Interviewer: The target is a bacterial mRNA interferase: MKIGDVYLVEIPTDGGHEQAGLRPALIVQSEEKINELPTVLIVPLTSKTKATIFPFTFLIEPNQSNNLSSSSVALVFQLRAIDKRRLKHKIGKLEKRMILHMKQILKEIMELNTK

The starting binder is a nanobody: EVKLVESGGGLVQPGGSLRLSCAASGFTFSSDRMGWYRQTPGKQRDLVADIKPNGNTYYGDSVKGRFTISRDNTKNTVYLQMNSLKPEDTAVYYCARIAREGDLYSIYWGQGTQVTVSS

Predicted complex (target, then binder):
Amino acid sequence: MKIGDVYLVEIPTDGGHEQAGLRPALIVQSEEKINELPTVLIVPLTSKTKATIFPFTFLIEPNQSNNLSSSSVALVFQLRAIDKRRLKHKIGKLEKRMILHMKQILKEIMELNTK
Amino acid sequence: EVKLVESGGGLVQPGGSLRLSCAASGFTFSSDRMGWYRQTPGKQRDLVADIKPNGNTYYGDSVKGRFTISRDNTKNTVYLQMNSLKPEDTAVYYCARIAREGDLYSIYWGQGTQVTVSS
Repeated sequence: MKIGDVYLVEIPTDGGHEQAGLRPALIVQSEEKINELPTVLIVPLTSKTKATIFPFTFLIEPNQSNNLSSSSVALVFQLRAIDKRRLKHKIGKLEKRMILHMKQILKEIMELNTK
Repeated sequence: EVKLVESGGGLVQPGGSLRLSCAASGFTFSSDRMGWYRQTPGKQRDLVADIKPNGNTYYGDSVKGRFTISRDNTKNTVYLQMNSLKPEDTAVYYCARIAREGDLYSIYWGQGTQVTVSS
């Protein structure tokens, strides 16, 4: 599990016999010491491409690296921690250029010294 | 009812080859992403390879160059050709149908077929 991996994440239901829905997300957690943590940071993806009207988002077109089924928008402003047990299946990884782009947006959100 | 039936597993020596098959029924096979995952005891299922309706493929790093996924939409069958097998390829291999509606994915699994690479 590395930064930029595309995972399907389980969306739990409150009902008992779960048939969990899975949604794509980007791993943004450093692999260093990840085994010592119960949670992982993720950025959700949506196929609702109009979401690009919000700041701190970017469009991802499907390709052989990310293995997405359709155009997706990374909702970087919805960065969140989730329980590692909700990470179900890796389906691909973001290409290097797009990982750098995501990191730049994270720097902007956190007001780190790159503007 | 979605049914996925794997076959072709077995015991093979290091460096050998196997071809896995997965017969699918109960859905429109040609419209869905199909894949192979593998699992060793105590670990989560790892993506080995998948293939999209348009024929585009994805391979996990550990199998790239050695394994080939293919599909035959006329036979509703997905294949995994495994060459240059190594002991670390020993696992139960699962056929998967990866269905999607909007942002929501569902994965349907076969029963699995054991692959053992040992001298």

Where do they meet?

Designer: On target strands bearing L8, L22 to P24 and H89 to G92, and on loops around S47 and N67 to S70. The nanobody's CDR1 and CDR2 face N67, its framework lies against H89 to I91, and CDR3 covers the region around L22. Numbering is sequential along each chain, without an antibody scheme. All structures and outcomes here are computed, and none has been checked by experiment.

Interviewer: What does S106R do in CDR3?

Designer: Predicted affinity is about unchanged. The serine has no stable partner, while arginine hydrogen-bonds to the backbone of target Q19. Some packing is lost elsewhere in CDR3, perhaps offsetting that. The start remains the incumbent, the best design so far, on which each variant is built.

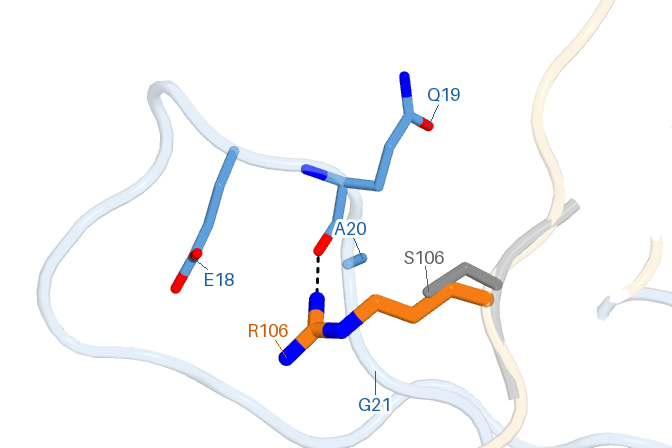
S106R beside target Q19 and A20, with the old side chain gray, the new one orange and target residues blue. Throughout, dashed lines are the polar contacts of just the one model drawn; the text follows the consensus of the predictions, so the two can differ.

Interviewer: And D50K, in CDR2?

Designer: Predicted affinity falls sharply. The aspartate hydrogen-bonds to target N67, and with lysine the binder cannot be placed reliably. A longer, positive side chain that cannot accept a hydrogen bond probably suits this spot poorly.

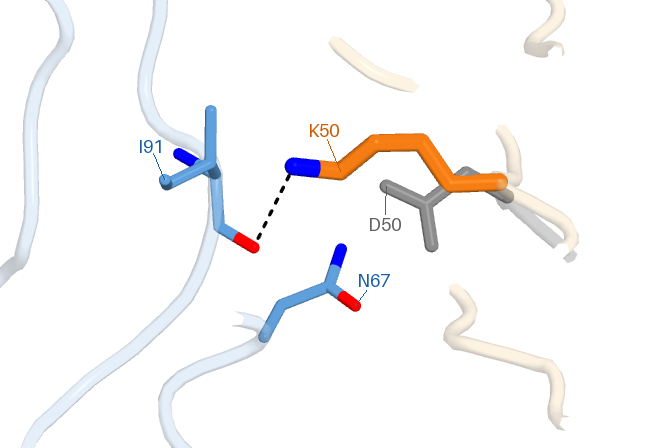
D50K with target N67 and I91.

Interviewer: What about Y105K in CDR3?

Designer: It brings a large decrease in predicted affinity. The tyrosine rests on target L8, L22 and P24, and its backbone pairs with that of L22. The variant's pose is uncertain, but lysine is presumably a poor substitute for a ring on this nonpolar patch.

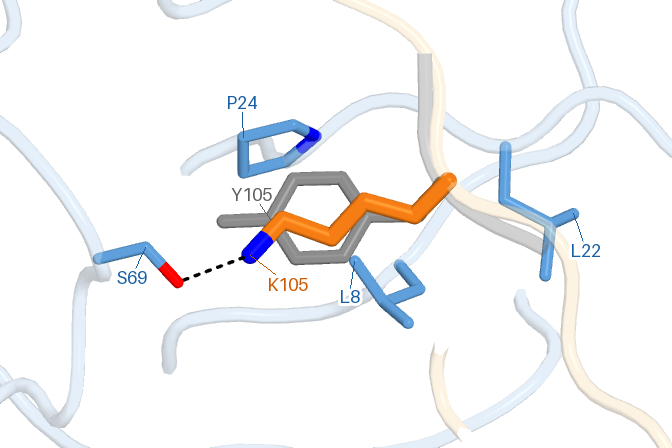
Y105K with target L8, L22 and P24.

Interviewer: Suppose R33M in CDR1 comes with D103G in CDR3.

Designer: Predicted affinity falls a long way. R33 hydrogen-bonds to target S69 and the N67 backbone, and D103 to target T46 and S47. Both polar side chains disappear and no dependable pose emerges, so the blame can't be divided.

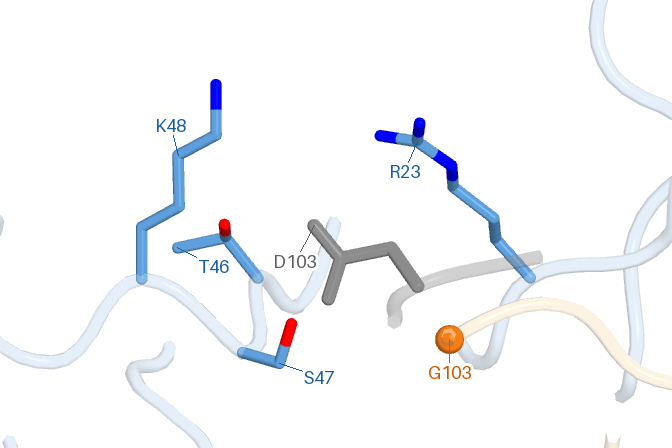
D103G with target R23, T46 and S47.

Interviewer: How does T57Q in CDR2 fare?

Designer: Predicted affinity holds roughly level. Either residue only grazes target Q64, so the longer amide finds nothing new at this edge of the site.

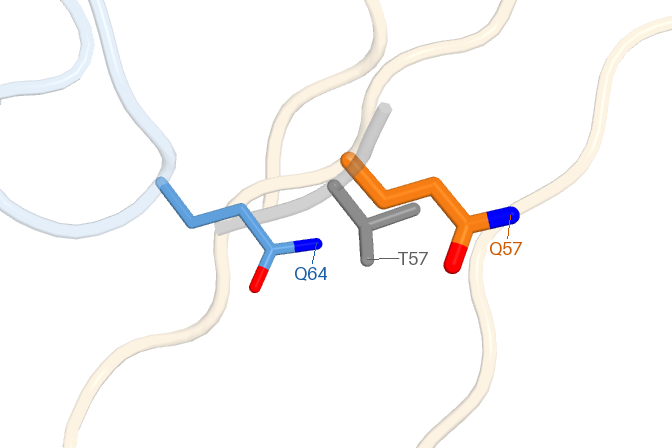
T57Q with target Q64.

Interviewer: And next door, Y58E?

Designer: Predicted affinity decreases greatly. The tyrosine lies against target S65, N67 and G92, and glutamate leaves no trustworthy model of the complex. I infer that a flexible, charged side chain cannot replace the ring's broad surface.

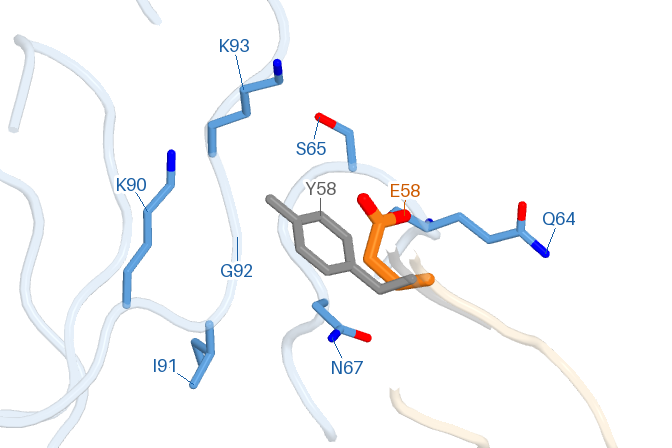
Y58E with target S65, N67 and G92.

Interviewer: What happens with R33M plus Y105D?

Designer: There is a steep fall in predicted affinity. The variant gives up both the arginine that bonds to the target's N67 loop and the ring over target L22, and its placement is unresolved. Aspartate on a nonpolar patch is probably costly, though either substitution could be responsible.

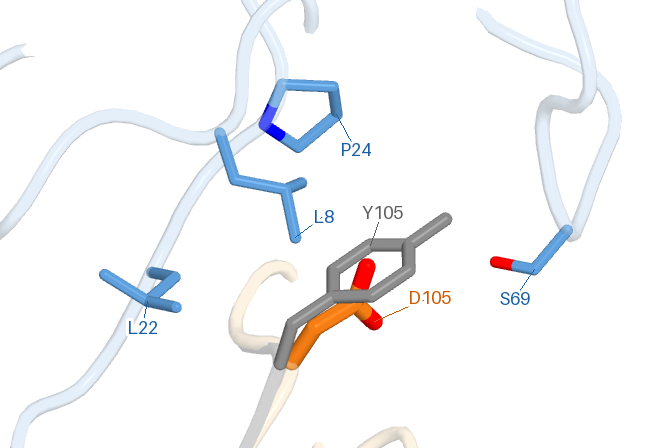
Y105D with target L8, L22 and P24.

Interviewer: And D50P with N56D, both in CDR2?

Designer: Predicted affinity decreases. Proline touches target N67 without the aspartate's hydrogen bond, while D56 settles against target Q64. R33 gains bonds, but Y37 leaves target H89, Y58 leaves target N67, and D103 loses its bond to target T46. The rearrangement seems to cost more than it returns.

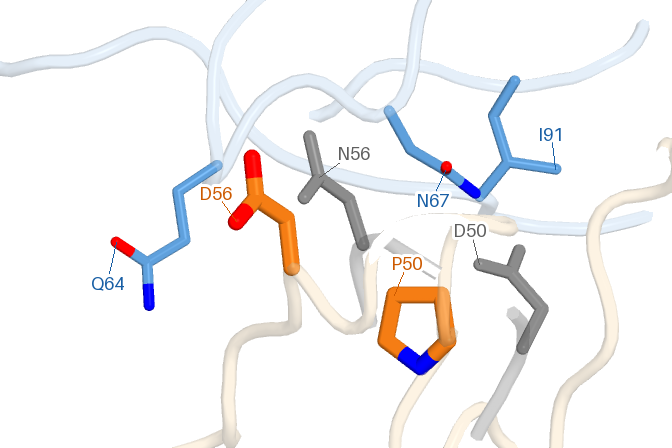
D50P and N56D with target Q64 and N67.

Interviewer: What of T57L together with I107L in CDR3?

Designer: Predicted affinity hardly moves, so the start is still the incumbent. Position 57 again just brushes target Q64. L107 keeps the isoleucine's contact with target H89 but not those with L8 and L22, suggesting these are dispensable here.

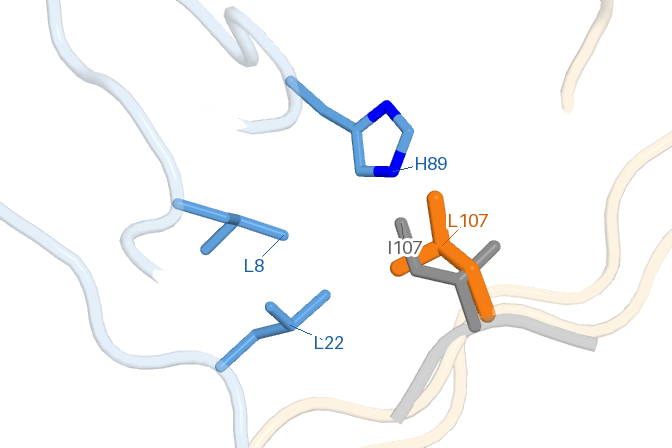
I107L with target L8, L22 and H89.

Interviewer: How about R100H in CDR3?

Designer: Predicted affinity rises, and this variant becomes the incumbent. Histidine stays against target S69 and gives up the arginine's hydrogen bond to target S70. Meanwhile Y58 reaches target I91, and D103 trades a bond to target S47 for a salt bridge with target R23 and contact with P24. The compact ring may let the surrounding loops seat better.

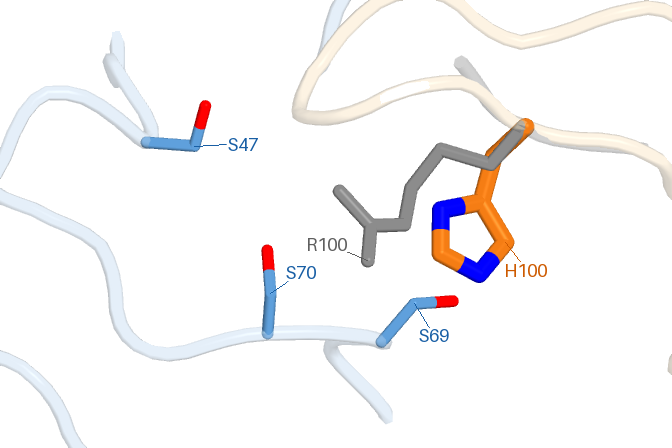
R100H with target S47, S69 and S70.

Interviewer: What follows from S31G in CDR1 with D103G?

Designer: Predicted affinity increases, and both are carried forward with H100. Position 31 has no lasting contact before or after. G103 loses the salt bridge and only skims the target, but the G102 backbone now bonds to target S47, and Y105 reaches target I91. Glycine's flexibility may help CDR3 fit, although neither substitution is tested alone.

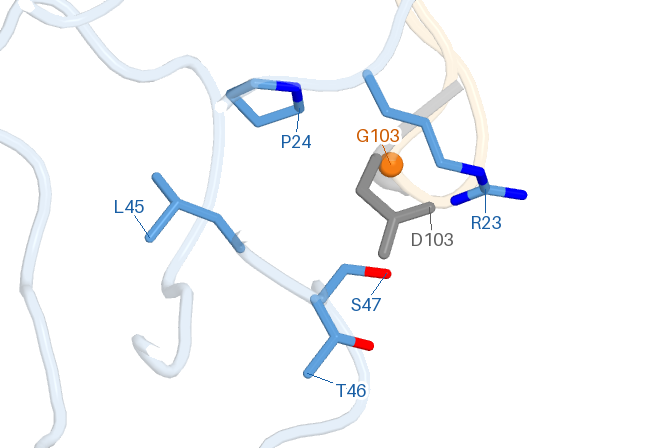
D103G with target R23, P24, T46 and S47.

Interviewer: And Y105S with S106I?

Designer: Predicted affinity falls heavily. In the incumbent, Y105 spans target L8, L22, P24, S69 and I91, whereas S106 scarcely meets target A20. The variant has no reliable pose. Losing the ring is the likelier cause, but isoleucine may contribute.

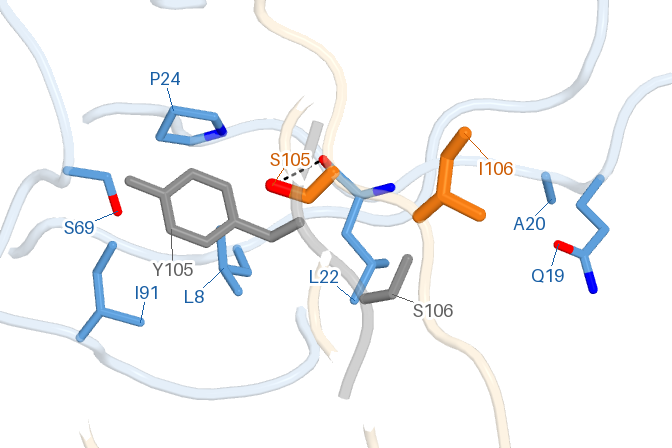
Y105S and S106I with target L8, A20, L22 and P24.

Interviewer: What does D50K do alongside I107T?

Designer: Predicted affinity decreases steeply. The pair removes the aspartate bonded to target N67 and the isoleucine lying on target L22 and H89, leaving the binding geometry uncertain. D50K alone is very damaging in the starting design, so it may be enough to explain this.

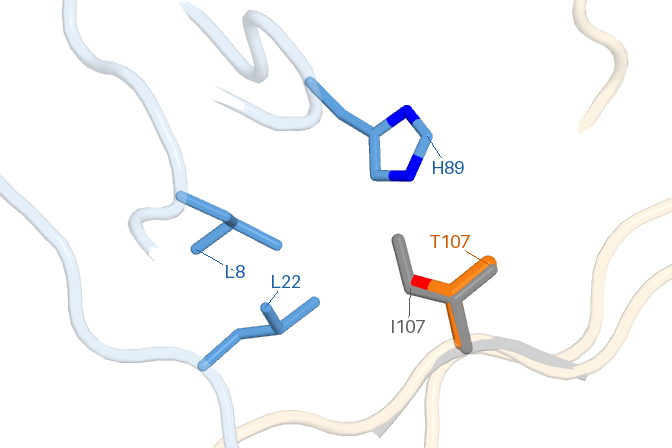
I107T, laid onto the earlier design's pose, with target L8, L22 and H89.

Interviewer: How does Y58L compare with the incumbent?

Designer: Its predicted affinity falls far below. Tyrosine covers target Q64, N67, I91 and G92, while leucine reaches only N67, and the binder's L47 also comes off I91. Taken with Y58E, this suggests the position needs the ring's size and shape, beyond simply being uncharged.

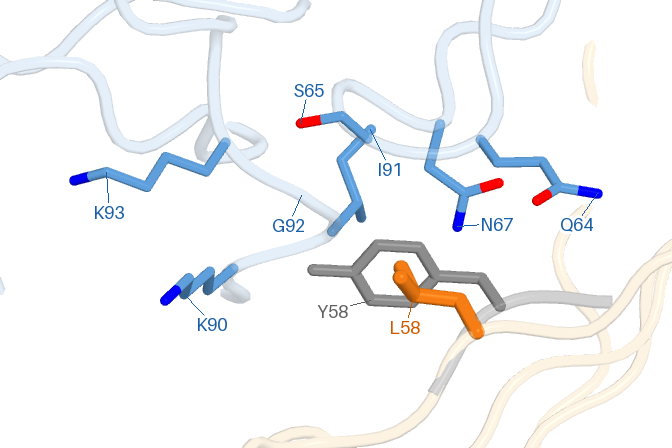
Y58L with target Q64, N67, I91 and G92.

Interviewer: And Y105N?

Designer: A large fall in predicted affinity follows, with no convincing placement on the target. Asparagine could in principle keep the backbone pairing with target L22, so the missing aromatic surface probably matters most. That fits the lysine, aspartate and serine variants too.

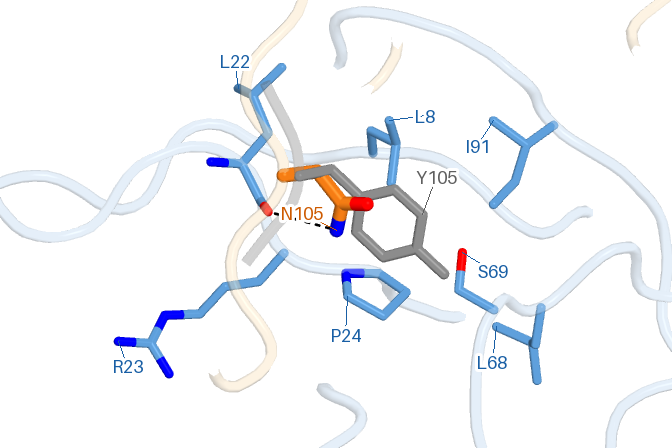
Y105N with target L8, L22, P24, S69 and I91.

Interviewer: What about R33M by itself?

Designer: Predicted affinity decreases sharply. Methionine touches target N67 but loses the arginine's hydrogen bonds to that backbone and to target S69. The binder's K52 also loses its bond to N67, and Q44 its bond to target L87. New backbone bonds elsewhere apparently don't compensate, which points to arginine's donor groups as an anchor.

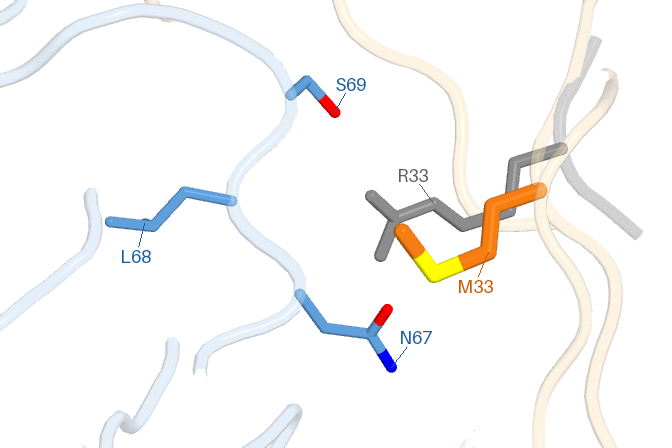
R33M with target N67, L68 and S69.

Interviewer: And R33M combined with I107T?

Designer: Predicted affinity falls, though less than with R33M alone. M33 again merely rests on target N67. Threonine loses contact with target L22 but stays on target H89 and hydrogen-bonds to it, which may soften the loss. Whether it would help with R33 intact is untested.

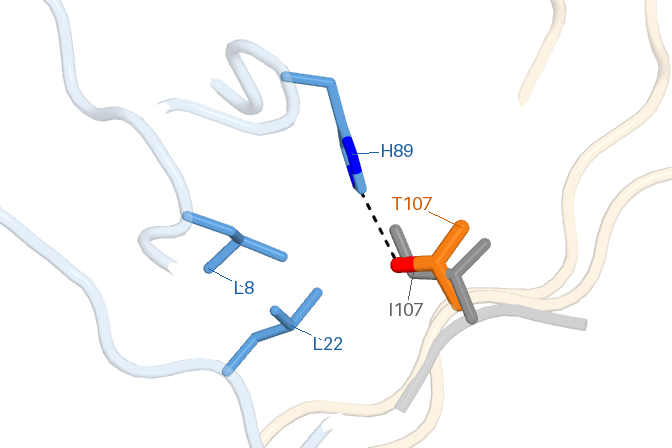
I107T with target L8, L22 and H89.

Interviewer: What does the reversal H100R give?

Designer: A large decrease in predicted affinity. Arginine recovers its bond to target S70, but G102 loses its bond to target S47, Y58 leaves target I91, and Y105 no longer rests on target S69. The longer side chain seems to gain its local bond at the expense of the wider fit.

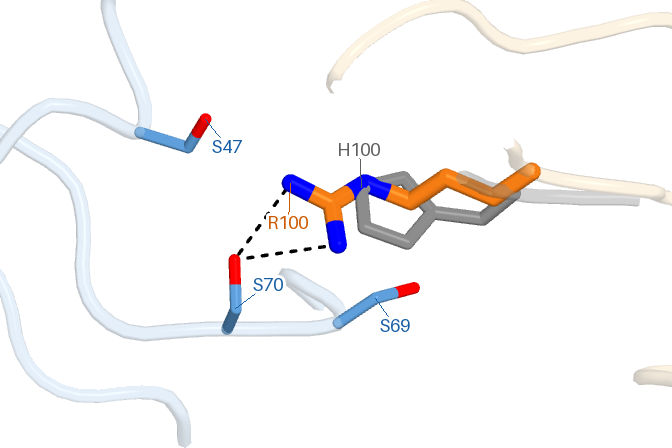
H100R with target S47, S69 and S70.

Interviewer: And S106R on the present incumbent?

Designer: Predicted affinity rises, and the substitution is kept. Serine grazes target A20, arginine grazes target Q19, and Y105 loses contact with target I91, so the contacts don't explain the gain. The same substitution is neutral in the starting design, so its value appears to depend on context.

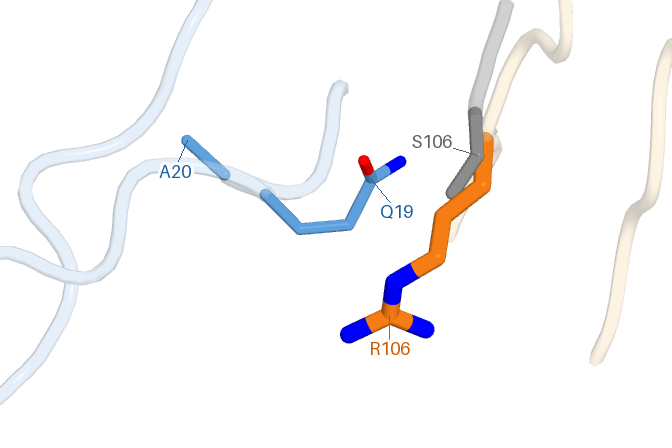
S106R with target Q19 and A20.

Interviewer: Which design comes out best overall?

Designer: The one carrying S31G, R100H, D103G and S106R, with a confidently modelled interface and predicted affinity far above the start: EVKLVESGGGLVQPGGSLRLSCAASGFTFSGDRMGWYRQTPGKQRDLVADIKPNGNTYYGDSVKGRFTISRDNTKNTVYLQMNSLKPEDTAVYYCARIAHEGGLYRIYWGQGTQVTVSS

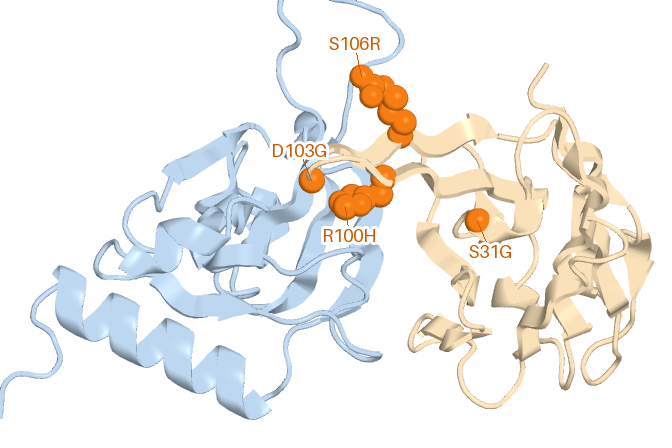
The final complex, with the target pale blue, the binder pale orange and side chains that differ from the start as orange spheres.

Interviewer: What does this target want from a binder?

Designer: The predictions favor aromatic rings at binder positions 105 and 58, with Y105 on target L8, L22 and P24, and Y58 across target N67, I91 and G92. They favor hydrogen-bonding partners for the target's N67 loop, supplied by R33, D50 and K52. Around target H89 sit the binder's Y37, W109 and I107, where leucine is tolerated.

In CDR3 they prefer histidine to arginine at 100. On that background they favor glycine at 103, introduced together with glycine at 31, and then arginine at 106; in the resulting loop, the backbone bonds to target S47 and R23. Position 57 appears permissive. They argue against lysine at 50, methionine at 33, and trading either key tyrosine for a smaller or charged side chain.